The target is a glutathione S-transferase from Nitrobacteraceae.

Target sequence: MYQLHHFPSNANAAPHMVLEEFGQKYDLVLVDRVKNAQKSKDYLKINPNGRIPTLVDGDLVMFEAAAIVLHLVDQHPEAGPAPKVGTPERAKFYQWMIFLTNSLQEELMIWQSPDRLTGTDVAATEVVKRGAEKRAGAYLDVIRHLKENGPLFLGEKLSAADFYLVLLARWPRPMTSPPRSRPAIARLLDKVTALPSVRRPYAREGVTDEIC

Starting minibinder: GLTREQFIKRFRSHLEKAKKYHKEGKNYKTIGPLMEVKIYVHPVVGPQSASQIFALGFISAKYREKVIKISEEILKAVENDDEETLNKYRDKQ

A model of the two together, with the target as the first chain:
């Protein structure tokens, strides 16, 4: 029985979409950021970074949304959404998963919360935010790979990388050049956000507008 | 840094943009100005309170309206040096 520790608008949406795609039994455990629960003593015992999400899978307790996604696809190889281990397609899947979490996600985290770097210096915060927006835009431009190799990250087959992009495309909607302004990304998002495995998690979070 | 006058002017400008888009039903466009408002709320109330106030603001129009109302109260309290109101929102301990 999986337990996914979650809060709306956090990175838990990626593993949540994967769990829905598999149809596995799971519980959602709210980590209430309105009450600062992510910094509580009990939560820090299972996630010392004080961040969301955390997965509990029996005796296994783990964090990092991308690592949780990789664990889930390894536990359910027949369910998809990932290529078979040991294939060139699996290597490309790793490439995109790591690019999404290590490059794009990190810039978006800085862009959303530049104060983590600058504290109370508002002028510095504005400079850092503008720089992070520019860098995130450059990483989004790398994903134009979809023009020739799309419509999804691995071509015609759905993978967890597509779910991960939906997560990351929602956060920067307020950017001057949002992800959807790139036609290849817009096509992917249109296809993937139509899936019940994407719609159910976001409906559960109370999203009533366009997901991304 | 900014002078008190510059700080208030920029805080008000972003908040008025958020209010305008929200009133017009442009929920998607409201998020950007609210992210800017958070930058100004943070030094006033502290990082924990700012995080808590804005935690749900990016989900739906209902939560964004609540964030706008709280931000207005904070801005007015800053403008009037109303420490009693500001203390309601500040980090505890």
């Amino acid at each position: 029985m999986y337990q996914l520790h979650h809060f709306p608008s956090n990175a838990n949406a990626a593993p949540h979409m994967v769990l829905e795609e598999f149809g596995q039994k799971y519980d959602l455990v709210l980590v209430d950021r309105v009450k600062n629960a992510q910094k509580s003593k009990d939560y820090l015992k299972i996630n010392p970074n004080g961040r969301i999400p955390t997965l509990v899978d029996g005796d296994l307790v783990m964090f990092e949304a991308a690592a949780i996604v990789l664990h889930l696809v390894d536990q359910h190889p027949e369910a998809g959404p990932a290529p078979k281990v040991g294939t060139p397609e699996r290597a490309k899947f790793y490439q995109w998963m790591i690019f999404l979490t290590n490059s794009l996600q990190e810039e978006l985290m800085i862009w959303q919360s530049p104060d983590r770097l600058t504290g109370t210096d508002v002028a510095a915060t504005e400079v850092v935010k503008r720089g992070a927006e520019k860098r995130a835009g450059a990483y989004l431009d790398v994903i134009r790979h979809l023009k020739e190799n799309g419509p999804l990250f691995l071509g015609e087959k759905l993978s967890a990388a597509d779910f991960y992009l939906v997560l990351l495309a929602r956060w920067p909607r307020p950017m001057t050049s949002p992800p959807r302004s790139r036609p290849a990304i817009a096509r992917l998002l249109d296809k993937v956000t139509a899936l019940p495995s994407v719609r159910r998690p976001y409906a559960r979070e109370g999203v009533t507008d366009e997901i991304c | 840094g900014l002078t008190r006058e510059q700080f208030i002017k920029r805080f008000r400008s972003h908040l008025e943009k958020a209010k305008k888009y929200h009133k017009e039903g442009k929920n998607y466009k409201t998020i950007g100005p609210l992210m800017e408002v958070k930058i100004y709320v943070h030094p006033v109330v502290g990082p924990q309170s700012a995080s808590q106030i804005f935690a749900l603001g990016f989900i739906s129009a209902k939560y964004r309206e609540k964030v706008i109302k709280i931000s207005e109260e904070i801005l007015k309290a800053v403008e009037n040096d109303d420490e009693e109101t500001l203390n309601k929102y500040r980090d505890k301990q």

Nothing here was measured: all structures and effects on binding come from computational prediction.

Would the binder substitutions G32N and I59A tighten or loosen the grip on the target?

Result: Neither, the prediction suggests, so the starting design remains the incumbent. In helix 2, N32 gains a hydrogen bond to the backbone of target P174, while in helix 3, A59 gives up isoleucine's packing against target P8. The effects may cancel, or both may be small.

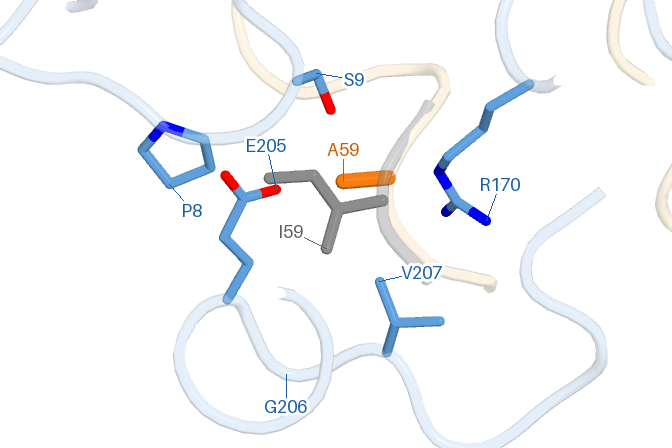
I59A near target P8 and S9, with the old side chain gray, the new one orange and target residues blue. Throughout, dashed lines are the polar contacts of just the one model drawn; the description keeps to bonds found in a majority of the models.

For the candidate carrying A55I and F58W, in which direction does binding move, if at all?

Result: Upward: predicted binding improves, and this candidate becomes the incumbent. Both positions lie in helix 3. I55 keeps alanine's contacts with target F7 and R33 but loses target V34. Where F58 only grazed the surface, W58 rests against target Q112 and W171, and its backbone hydrogen-bonds to target S9. Larger nonpolar side chains plausibly fill the space better, though neither can be credited alone.

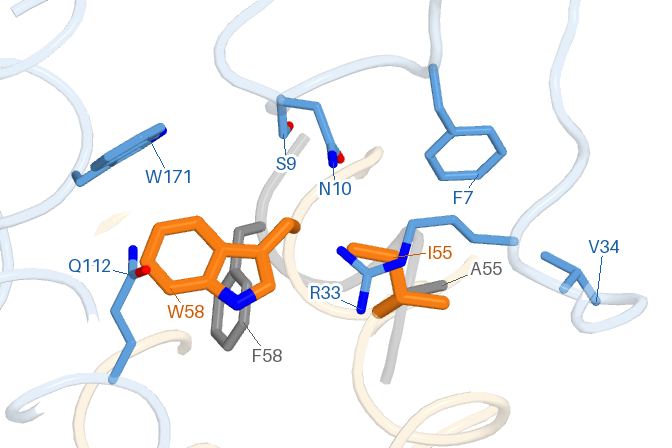
A55I and F58W among target F7, S9, R33, Q112 and W171.

Evaluate M35L with P43D: better binder, worse binder, or equivalent?

Result: A far worse binder in the prediction. In helix 2, L35 reaches target W111, while D43 trades proline's contact with target T120 for one with V122. A carboxylate against valine may be costly, as may losing proline's rigidity, but the leucine could share the blame.

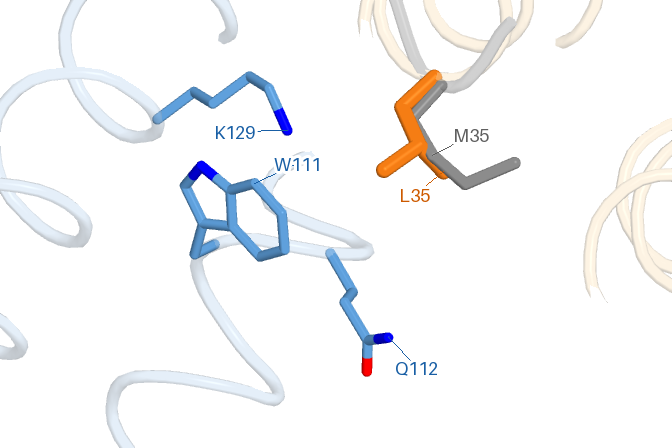
M35L beside target W111, Q112 and K129.

Rank the candidate with Y28D and P33A against the incumbent: which binds more strongly?

Result: The candidate is predicted to be stronger and takes over. Y28, in helix 2, lay against target R173; D28 keeps that contact and adds a salt bridge, a natural pairing with arginine. Binder N27 also gains a hydrogen bond to target D209. Position 33 makes no lasting contact either way, but replacing proline may steady the helix.

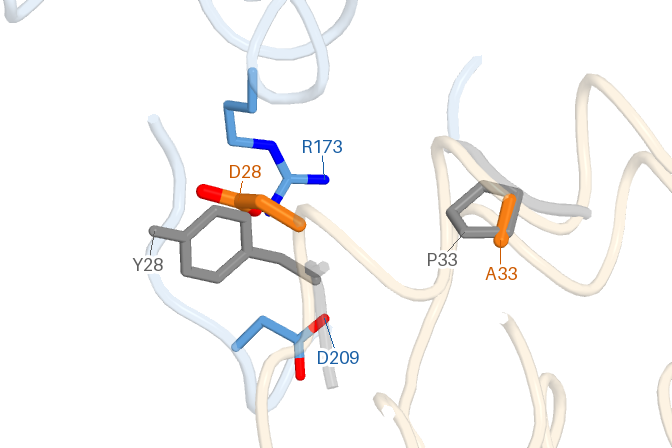
Y28D and P33A with target R173 and D209.

Does N27R with I59F hurt binding?

Result: Yes, predicted binding suffers badly, and the candidate cannot be placed on the target with confidence. Previously, N27 hydrogen-bonded to target D209 and I59 leaned on target P8. Either larger side chain might crowd the interface, but there are no reliable new contacts to confirm this.

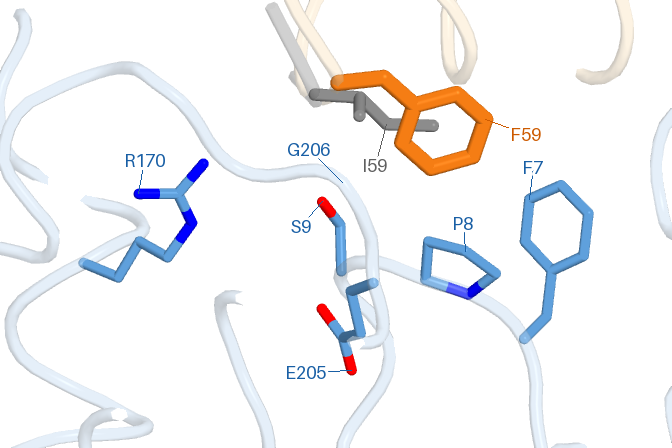
I59F near target F7, P8 and S9, with the candidate overlaid on the incumbent's pose.

Would E36Q with Q48E tighten or loosen the grip?

Result: Tighten it, according to the model, making this the new incumbent. E36, in helix 2, formed a salt bridge with target K129 but sat near the negative target E126. Neutral Q36 still lies against the lysine, and relief of repulsion may outweigh the lost bridge. In helix 3, E48 loses glutamine's hydrogen bond to target N36, so its contacts suggest no benefit.

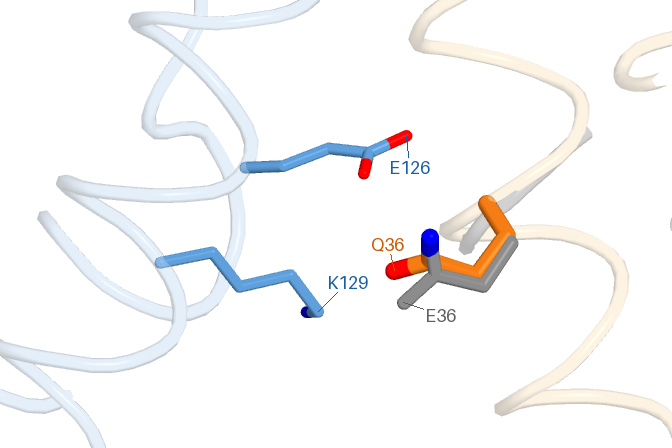
E36Q beside target E126 and K129.

For M35E with K38D, in which direction does binding move, if at all?

Result: Downward: predicted binding deteriorates. E35 forms a salt bridge with target K129 but abandons methionine's packing against target W111 and Q112. D38, also in helix 2, loses lysine's hydrogen bond to target S113. The new charge pair apparently cannot repay these losses.

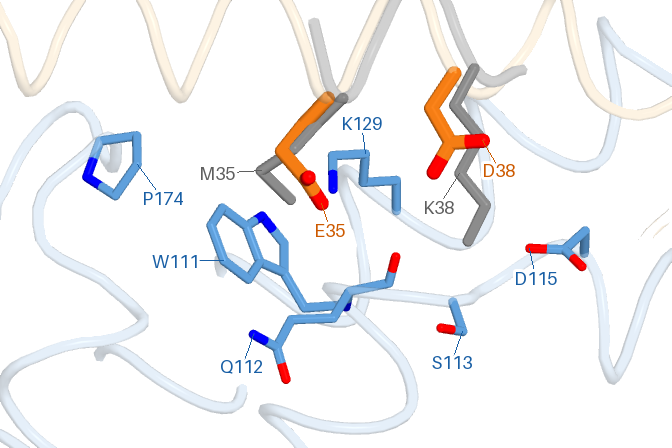
M35E and K38D near target W111, Q112, S113 and K129.

Evaluate E48K with S60N: better binder, worse binder, or equivalent?

Result: Equivalent, as modelled, and the incumbent stays. K48 settles against target N36, which glutamate only brushed, and the loop residue N60 skims target G206. Tolerance of a charge reversal suggests that charge matters little at position 48.

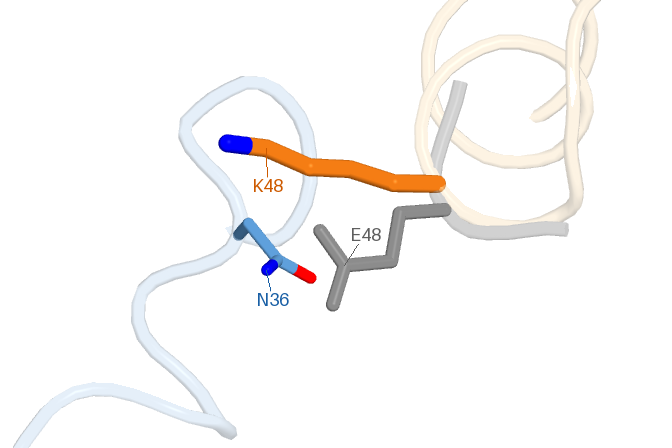
E48K beside target N36.

Rank Q6E with S60N against the incumbent: which binds more strongly?

Result: Neither; their predicted binding looks alike, so neither substitution is kept. Position 6, in helix 1, stays clear of the target. N60 now hydrogen-bonds to the backbone of target G206, where serine had no stable contact, but binder L2 and F7 slip off target V122, possibly offsetting any gain.

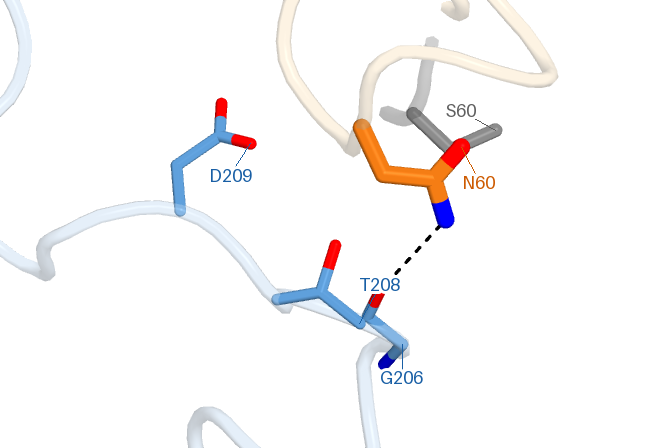
S60N near target G206, T208 and D209.

Does Q52R with W58R hurt binding?

Result: No, predicted binding is essentially unchanged, and the incumbent stands. R52, in helix 3, preserves glutamine's contacts with target V34 and N36, including the hydrogen bond to the valine's backbone. R58 loses tryptophan's packing and approaches the likewise positive target R33. The contacts do not explain why this is tolerated, but tryptophan seems not to be essential.

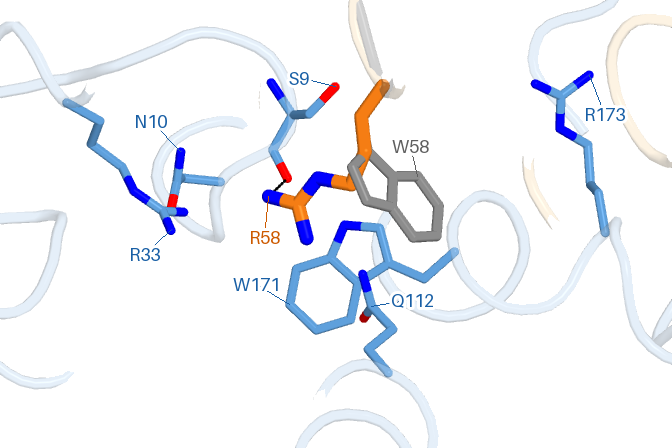
W58R among target S9, R33, Q112 and W171.

Would K38R with I39E tighten or loosen the grip?

Result: Loosen it, by prediction. R38 exchanges a hydrogen bond to target S113 for a salt bridge with target D115. E39, in helix 2, gains a bridge to target K129, but loses isoleucine's contact with target V122 and puts negative charge near target E126. Binder Y40 also loses its hydrogen bond to that glutamate. Repulsion and poorer packing probably outweigh the bridges.

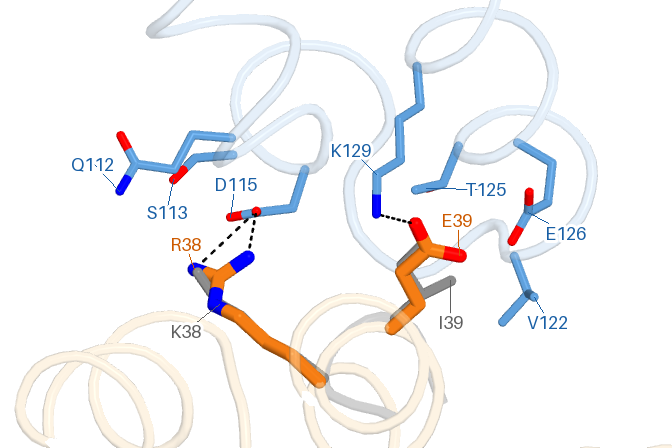
K38R and I39E near target S113, D115, V122, E126 and K129.

For N27D with L56M, in which direction does binding move, if at all?

Result: No directional change is predicted, and the incumbent is retained. D27 brings a like charge near target D209, which asparagine by now only grazes. M56, in helix 3, covers target V34 as leucine did, a conservative hydrophobic exchange.

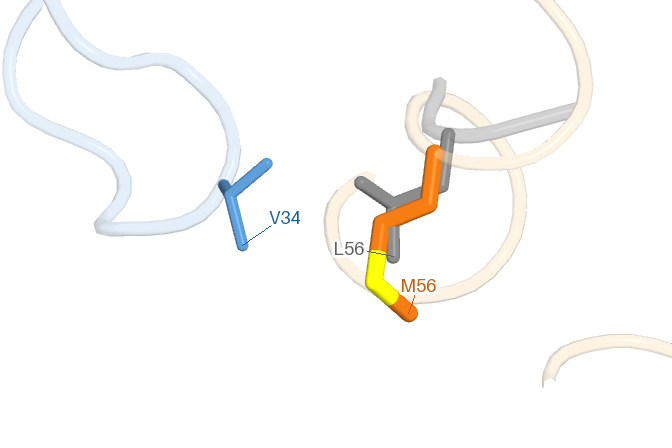
L56M beside target V34.

Evaluate I31M with E48G: better binder, worse binder, or equivalent?

Result: A worse binder, the model indicates. M31, in helix 2, touches target P174 just as isoleucine did, and G48 gives up only a glancing contact with target N36. These contacts explain little. Glycine may destabilize helix 3, or flexible methionine may fit less snugly.

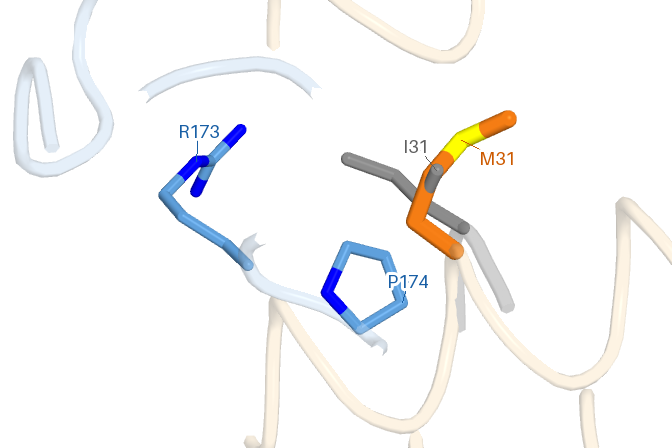
I31M beside target R173 and P174.

Rank F7L with Y40W against the incumbent: which binds more strongly?

Result: The incumbent is expected to bind more strongly. In binder helix 1, the smaller L7 no longer reaches target V122. In helix 2, W40 still does, but lacks the tyrosine hydroxyl that hydrogen-bonded to target E126. Either loss could account for the decline.

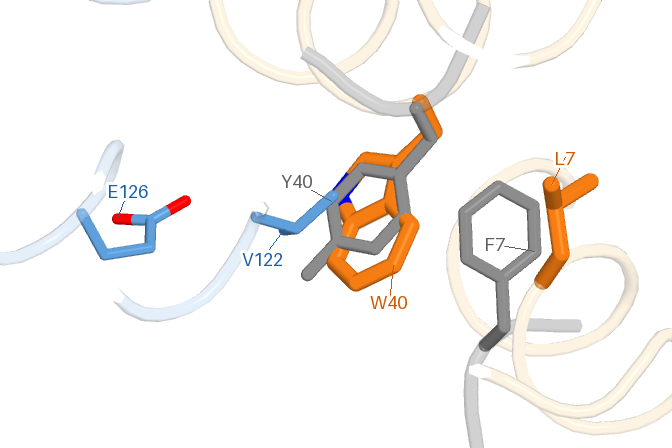
F7L and Y40W with target V122 and E126.

Does I39E with P43S hurt binding?

Result: Yes, the predicted loss is large. E39 again trades packing on target V122 for a place between target K129 and E126, while S43 only skims target T120, where proline sat firmly. Binder K38 and H42 also lose their hydrogen bonds to target S113 and D115. Both candidates lacking P43 fare very poorly, which suggests proline matters, although each carries another substitution.

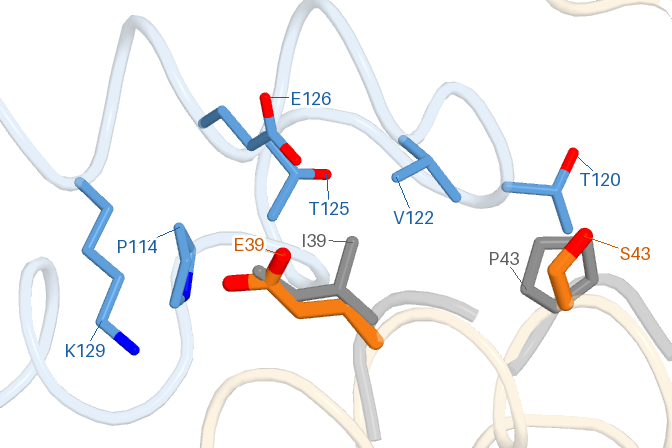
I39E and P43S near target T120, V122, E126 and K129.

The best design overall is the incumbent, carrying Y28D, P33A, E36Q, Q48E, A55I and F58W. It has a confidently modelled interface and is predicted to bind far better than the starting design.

Final sequence: GLTREQFIKRFRSHLEKAKKYHKEGKNDKTIGALMQVKIYVHPVVGPESASQIFILGWISAKYREKVIKISEEILKAVENDDEETLNKYRDKQ

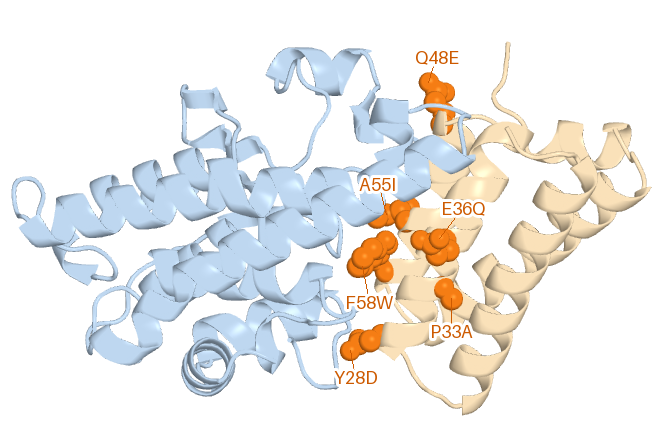
The final complex, with the target pale blue, the binder pale orange and side chains that differ from the start as orange spheres.

The predictions favor nonpolar packing centered on binder helix 2: I31 on target P174, M35 on target W111 and Q112, and P43 on target T120, with binder L2, F7, I39 and Y40 surrounding target V122. In helix 3, they favor hydrophobic side chains at 55, 56 and 59 against target F7 and V34. Tryptophan at 58 suits target Q112 and W171, although arginine is tolerated alongside Q52R.

Among polar contacts, the favored design places an acid at 28 against target R173 and a neutral amide at 36 near target E126 and K129. It keeps hydrogen bonds from binder K38, Y40, H42, S51 and Q52 to target S113, E126, D115, R33 and the V34 backbone, respectively.

Because substitutions came in pairs, the cautions for single positions are inferences. The predictions argue against acids near target E126, replacing P43, enlarging 27 and 59 together, and giving up nonpolar packing at 35 or 39 to gain a salt bridge.